A surface that mixes charged side chains with small nonpolar patches poses a double problem for a binder, which must cover the patches without leaving nearby polar groups buried and unpaired. The site considered here, on 5-carboxymethyl-2-hydroxymuconate isomerase from the Burkholderia cepacia complex, is such a surface, formed by helices and adjoining loops.

Target sequence: MPHLIIETTESASHVVAHDELAKTLHLVARSIDIFPPDAIRTRLHVARRALIGNGDEDAISVHVIVRIARGWTTVARRNVCERLVGALHHLFDRASEDRPVALSVEISEVDPEARVQWHNLRERAARRCGAGHDDERKPAAALSPSPGSPPLRGGGAWSA

Starting binder, a 69-residue minibinder: MEVLALEISPKGRRLRARFRDDDGDEWVALGWRNDDGVWVSVTYARVGEEPQPDPRFERAFERFLARLR

Backbone model:
């Protein structure tokens, strides 16, 4: 169930394209062990109007809300936040030397009794890879991803 | 354990690394040093693979960090 909800400003695209920002955070999330990799849903929203701090037109804001089921430890939640905000620092630290930049990640926990979901994302990914199948034991332990995901062809954060 | 490539940002807060662990696996990793001064593995992958969780990486990353001191 992990949802990555990215809220950002148009000005962020002057540093990294909005599509690349979303893709980078999605790929970072795929390395997080409590996230079933084929169930991650990432979306990016650009604010029509944004006032950041003192209102500088160059100011950049990137805020990520990670929506997950309740039941994970404080350490696990902190680790998620630190991995994602660390990715934002890799993308934006240089820009922060000459303009205001605000980067943040927060966890939004969902009561499992207050949500209903259905998806075939994991099943469809396994069929394309020819490996694994749905492994849906204990929801509180996160869905274990099937091994054998295809290699990255050089994701943006890693390409030398 | 062998460090094959290492780049640390000018302010020392970000790293990009390639290293071979004691089992012979090669890793690529991005790190970020949080406000407590602790290195966090932002993302990682075996060379030639997609990022995916791997418990052996966490031990390998700890040993990699120990070599940097």
């Amino acid at each position: 169930m992990p949802h990555l909800i990215i809220e950002t400003t148009e000005s962020a695209s002057h540093v990294v394209a909005h599509d690349e920002l979303a893709k980078t955070l999605h790929l970072v999330a795929r390395s997080i062990d409590i996230f079933p990799p084929d169930a991650i849903r990432t979306r990016l929203h650009v604010a029509r109007r944004a006032l950041i701090g003192n209102g500088d037109e160059d100011a950049i804001s990137v805020h990520v809300i990670v929506r997950i089921a309740r039941g994970w430890t404080t350490v696990a939640r902190r680790n998620v936040c630190e991995r994602l905000v660390g990715a934002l620092h890799h993308l934006f630290d240089r820009a922060s030397e000459d303009r205001p930049v605000a980067l943040s990640v927060e966890i939004s926990e969902v009561d499992p009794e207050a949500r209903v979901q259905w998806h075939n994302l994991r099943e469809r990914a396994a069929r394309r890879c020819g490996a694994g199948h749905d492994d849906e034991r204990k929801p509180a332990a996160a869905l274990s991803p099937s091994p054998g995901s295809p290699p990255l062809r050089g994701g943006g954060a890693w390409s030398a | 354990m062998e460090v094959l490539a290492l780049e640390i940002s000018p302010k020392g807060r970000r790293l990009r690394a390639r290293f071979r662990d004691d089992d012979g696996d090669e890793w690529v990793a991005l790190g970020w040093r949080n406000d407590d001064g602790v290195w966090v593995s932002v993302t990682y992958a075996r060379v030639g693979e997609e990022p995916q969780p791997d418990p052996r990486f966490e031990r390998a990353f700890e040993r990699f960090l120990a070599r940097l001191r």

All structures, and every gain or loss in binding, come from computation and not from experiment. The binder initially lays its β-sheet against the target's helices. Changes are always made to the binder, and each trial is compared with the working design, the best one up to that point.

Trial 1 combines Arg16→Trp in strand 2 with Ala29→Ile and Gly31→His in strand 3. Only Gly31 has a steady contact, a backbone hydrogen bond to target His90. The variant is strongly disfavored by the calculation. No reliable complex emerges. A histidine may crowd the close approach that glycine allows, though the other changes could also be responsible.

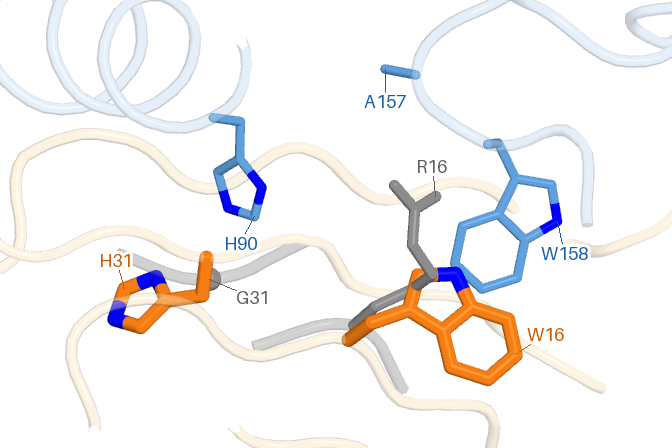
Arg16→Trp and Gly31→His near target His90 and Trp158, with old side chains gray, new ones orange and target residues blue. Only one of the repeated predictions is pictured each time, with dashes for its possible hydrogen bonds; a bond that most other predictions lack is treated as absent in the text.

Trial 2 makes Ala60→Ser in helix 1, where the alanine has no lasting contact with the target. Predicted affinity rises, and this becomes the working design. The serine makes no steady contact either, but the binder shifts: its Ser41 gains a hydrogen bond to target Arg83 and its Glu50 meets target Leu27, while its Val40 and Val42 leave target Arg83 and Val28, respectively. The effect appears to be indirect.

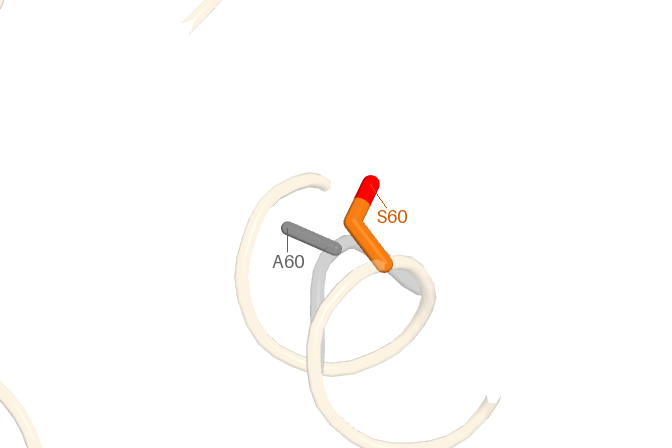
Ala60→Ser, with no target residue close enough to draw.

Trial 3 pairs Arg16→Trp, at a position with no steady partner, with Leu30→Thr in strand 3, where leucine rests on target His90. By the model, this variant is much less likely to bind. It has no dependable placement. The shorter, more polar threonine may cover the histidine poorly, but the tryptophan is an equal suspect.

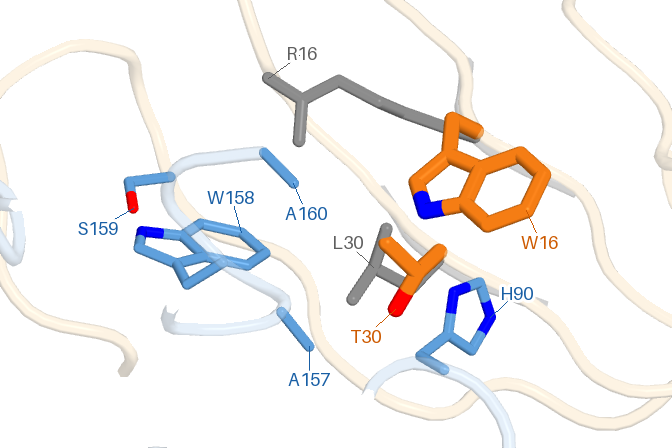
Arg16→Trp and Leu30→Thr near target His90 and Trp158.

Trial 4 introduces Thr43→His in strand 4 and Pro53→Tyr in the following loop. The threonine touches target Val28 and hydrogen-bonds to target Ser31, while the proline lies against target Ser31 and Asp33. The pair is predicted to be very harmful. The model cannot settle on a complex, perhaps because larger rings do not fit around target Ser31.

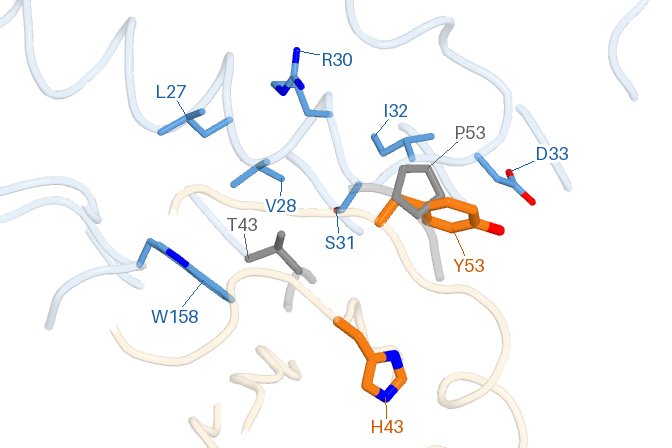
Thr43→His and Pro53→Tyr around target Val28, Ser31 and Asp33.

Trial 5 tests Ser41→Gly in strand 4, where serine hydrogen-bonds to target Arg83 through both backbone and side chain. Predicted affinity falls sharply. No convincing binding mode remains. Glycine offers the arginine no side chain and is a poor strand former, so it probably loosens this part of the sheet.

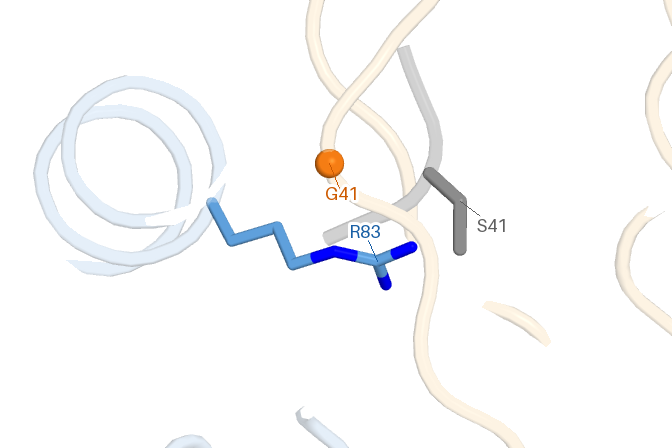
Ser41→Gly beside target Arg83.

Trial 6 brings together Lys11→Arg in a loop with Val28→Ser and Leu30→Ile in strand 3. Of these, only Leu30 steadily touches the target, at His90. The calculation heavily disfavors the set. With no trustworthy complex to inspect, the cause is uncertain; serine may weaken the strand, or isoleucine may fit the histidine less well.

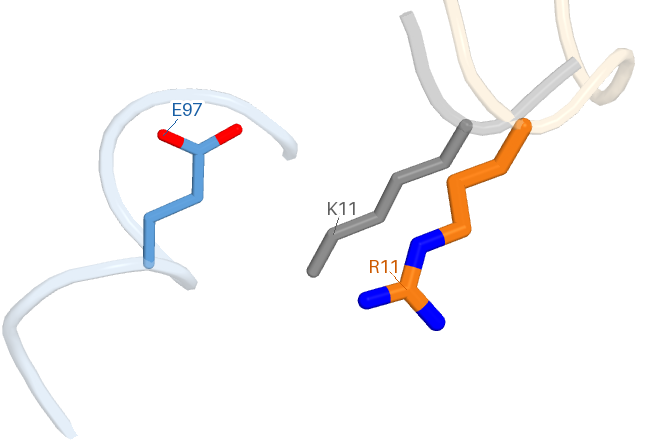
Lys11→Arg near target Glu97.

Trial 7 makes Arg16→Trp, Val42→Tyr and Gly48→Leu. Val42, in strand 4, sits on target Gly86 and Ala87, while the other positions have no stable partners. The variant is far less likely to bind, by the model. Its position on the target is unresolved. Tyrosine may be too large for such a close fit against the helix, although Trp16 has now appeared in several poorly predicted variants.

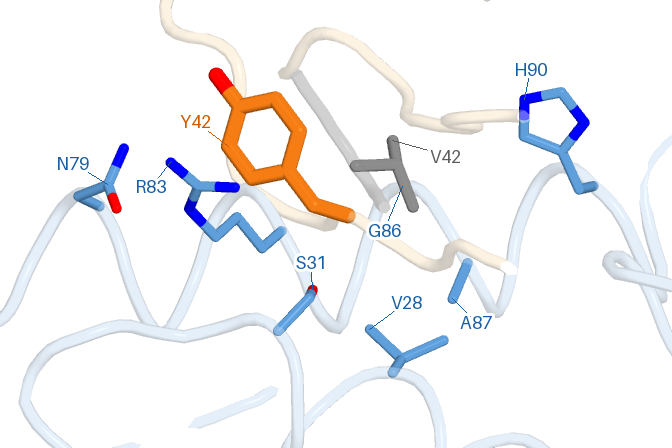
Val42→Tyr facing target Gly86, Ala87 and their neighbors.

Trial 8 combines Ser41→Val with the loop change Glu50→Asp. The serine hydrogen-bonds to target Arg83, and the glutamate touches target Leu27 and forms a salt bridge with target Arg30. The pair is favored by the calculation and is carried forward. Val41 now packs against the arginine, and Asp50 keeps the leucine contact without the salt bridge. The binder also shifts, taking its Trp32 off target Glu82. Valine's preference for strands may outweigh the lost polar bonds, which would fit the glycine result, but neither change is tested alone.

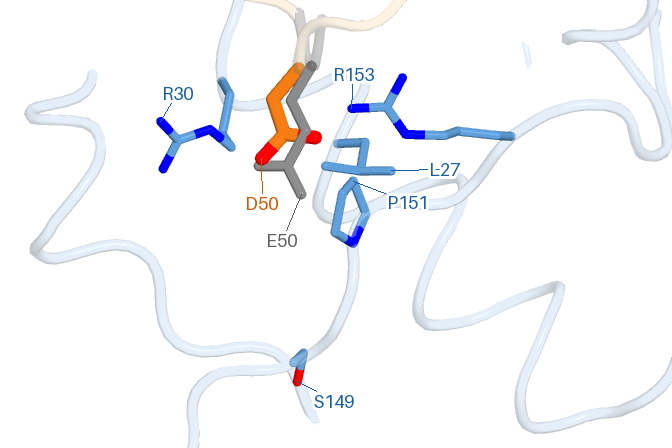
Glu50→Asp near target Leu27 and Arg30.

Trial 9 makes Trp32→His in strand 3 and Asp36→Gln in the next loop. The tryptophan covers target Val85, Gly86 and His89, whereas the aspartate only grazes target Arg78. Predicted affinity drops steeply. No well-defined complex is found, most plausibly because the smaller, more polar histidine cannot cover the same patch.

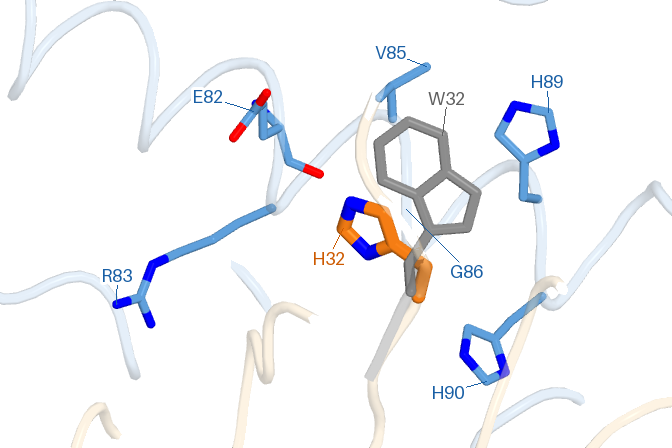
Trp32→His over target Val85, Gly86 and His89.

Trial 10 introduces Val28→Ile, Gln52→Ala and Pro53→Ala. The valine has no steady contact, the glutamine brushes target Arg30 and Ser31, and the proline rests on target Ser31 and Asp33. The set is predicted to be helpful and enters the working design. Ile28 lightly touches target Ser144 and Trp158, and Ala52 remains marginal. Ala53 keeps the proline's contacts and adds a backbone-to-backbone hydrogen bond with target Arg30. Replacing proline frees an amide NH and relaxes the loop, which may explain the gain, though the credit belongs to the group.

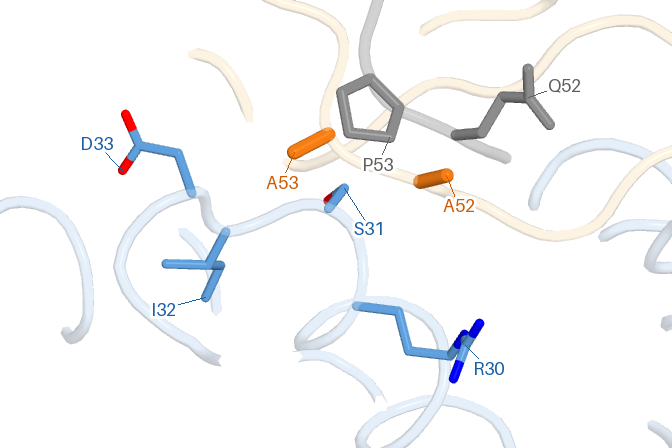
Gln52→Ala and Pro53→Ala beside target Arg30, Ser31 and Asp33.

Trial 11 pairs Arg14→Leu in strand 2 with Leu30→Phe. The arginine lies along target His89, His90 and Asp93, forming a salt bridge with the last, and Leu30 now touches target His90, Leu143 and Trp158. The pair is predicted to be harmless but no better, so it is not kept. Leu14 preserves the packing without the salt bridge, and Phe30 loses only target Leu143. Covering this patch may matter more than pairing its charge.

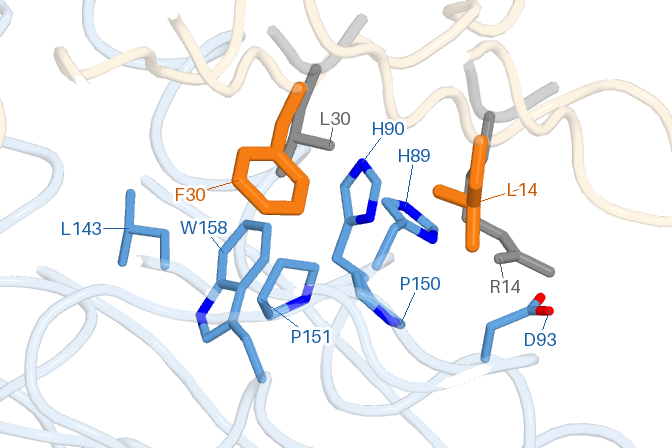
Arg14→Leu and Leu30→Phe near target His89, His90, Asp93 and Trp158.

Trial 12 makes Arg14→Glu, Arg46→Ser and Asp50→Asn. Arg14 pairs with target Asp93, Arg46 in strand 4 has no regular partner, and Asp50 touches target Leu27. The calculation strongly disfavors the variant. It yields no credible complex. Repulsion between Glu14 and target Asp93 is a reasonable inference, since a neutral leucine was tolerated there, but it is not isolated.

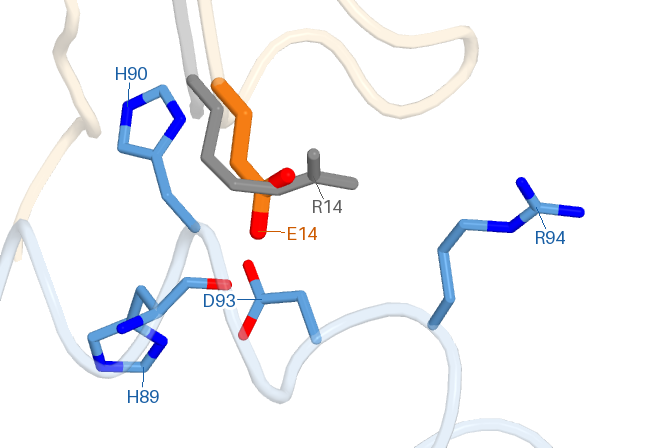
Arg14→Glu near target His89, His90 and Asp93.

Trial 13 tests Glu49→Tyr, at a loop residue whose backbone hydrogen-bonds to that of target Ala140. Predicted affinity is essentially unchanged, and the working design stands. The tyrosine only skims target Arg137 and Ala140, and the hydrogen bond is gone, suggesting that this peripheral contact contributes little.

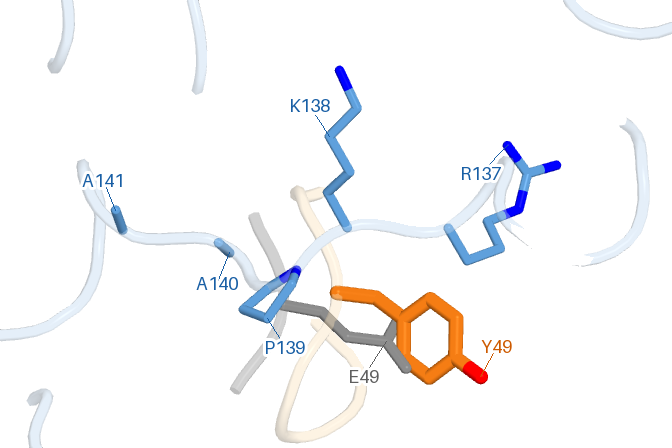
Glu49→Tyr near target Arg137 and Ala140.

Trial 14 makes Asp50→Met, where the aspartate touches target Leu27. The calculation has no real preference, and the aspartate stays. Methionine contacts both target Leu27 and Arg30, and the backbone of binder Pro51 gains a hydrogen bond to that arginine. The position apparently needs no negative charge, and the added contacts bring no net predicted benefit.

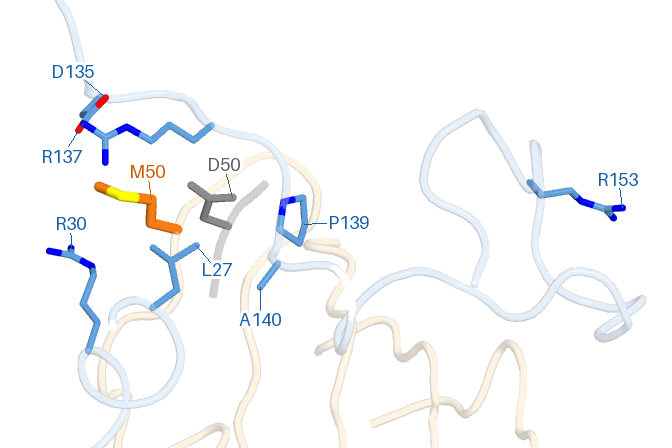
Asp50→Met near target Leu27 and Arg30.

Trial 15 combines Val41→Tyr, Asp50→Glu and Ala53→Tyr. The old residues touch target Arg83, target Leu27 and target Ser31 and Asp33, respectively, and Ala53 also bonds to the backbone of target Arg30. By the model, binding becomes much less likely. The new side chains keep the same packing partners, but the backbone bond at position 53 disappears. Binder Arg14 also leaves target His89, while binder Val42 gains a backbone hydrogen bond to target Arg83. Because earlier working designs carried Glu50, the tyrosines are the likelier cause.

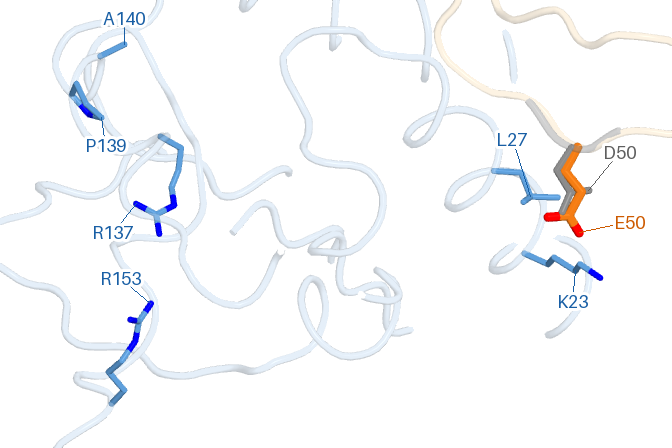
Asp50→Glu near target Leu27 and Arg137.

Trial 16 makes Leu30→Phe and Gly31→Asp. The leucine contacts target His90, Leu143 and Trp158, and the glycine backbone bonds to the same histidine. Predicted affinity falls a long way. The binder moves and Phe30 loses target Leu143, although Asp31 retains the backbone bond. Since Phe30 was tolerated in trial 11, suspicion falls on the aspartate, whose charge may be costly in a tight space.

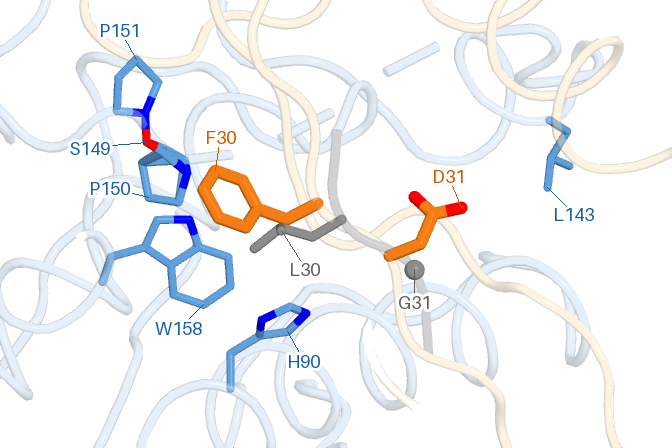
Leu30→Phe and Gly31→Asp near target His90, Leu143 and Trp158.

Trial 17 tests Asn34→Asp in strand 3, where the asparagine hydrogen-bonds to target Glu82. This change alone is predicted to be severely harmful. No reliable placement survives. The side chains are nearly identical in size, so the likely reason is that a hydrogen-bond donor gives way to a negative charge facing another carboxylate.

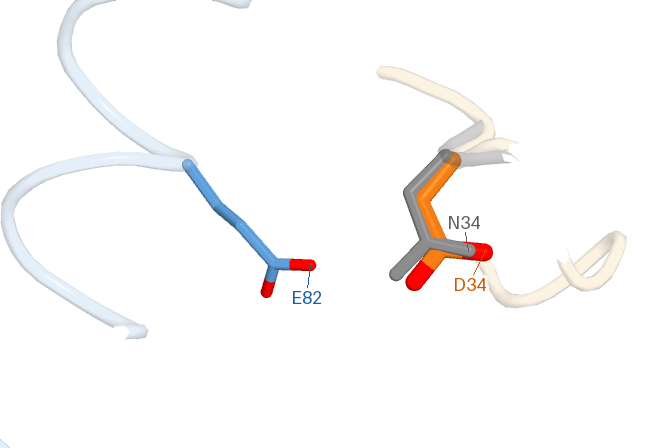
Asn34→Asp opposite target Glu82.

Trial 18 combines Leu30→Phe with Val40→Ser and Tyr44→His in strand 4. Leu30 sits against target His90, Leu143 and Trp158, Val40 rests on target Glu82, and Tyr44 grazes target Ser31 and Trp158. The set is disfavored by the calculation and is dropped. In a shifted complex, Phe30 trades target Leu143 for target Pro151, Leu152 and Arg153, and binder Ile28 and Asp50 reach target Gly154 and Arg137, respectively. Ser40 scarcely meets target Glu82, and His44 only brushes target Ser31 and Arg83. The extra loop contacts may not compensate for looser packing on the helix.

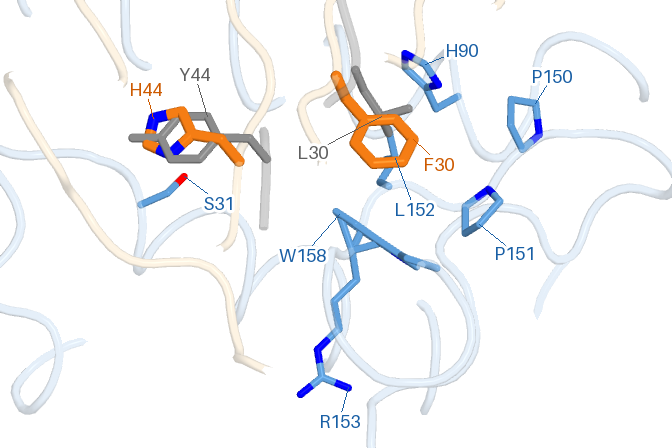
Leu30→Phe and Tyr44→His near target Ser31, His90 and Trp158.

The best design overall comes from trial 10 and carries Val28→Ile, Ser41→Val, Glu50→Asp, Gln52→Ala, Pro53→Ala and Ala60→Ser. Its interface is modelled with confidence, and it is predicted to be far more likely to bind than the starting design.

Final sequence: MEVLALEISPKGRRLRARFRDDDGDEWIALGWRNDDGVWVVVTYARVGEDPAADPRFERSFERFLARLR

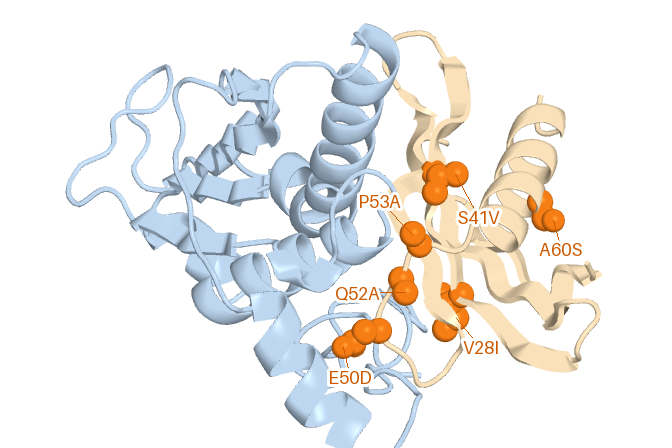
The final complex, with the target pale blue, the binder pale orange and side chains that differ from the start as orange spheres.

The predictions favor a sheet that fits closely along the target helix bearing Glu82 to Asp93. On the binder, this means a hydrogen-bond donor, Asn34, toward target Glu82; a large aromatic, Trp32, over target Val85, Gly86 and His89; and compact valines at positions 40 to 42 against target Glu82, Arg83, Gly86 and Ala87. Target His90 is best met by binder Gly31 and a hydrophobic residue at position 30, with leucine also reaching target Leu143 and Trp158. Position 14 appears to accept arginine or leucine beside target Asp93, and binder Glu58 keeps a salt bridge with target Arg83, though it is never varied.

Around target Arg30 and Ser31, the predictions favor small residues, with binder Thr43 and Ala53 supplying hydrogen bonds, while positions 49 and 50 are more permissive. Ser60 is favored for reasons that direct contacts do not explain. The clearest things to avoid are aspartate at position 34 and glycine at position 41. On the weaker evidence of combined changes, the predictions also argue against acids at 14 and 31, tryptophan at 16, histidine at 32, and bulky rings at 31, 41, 42, 43 and 53.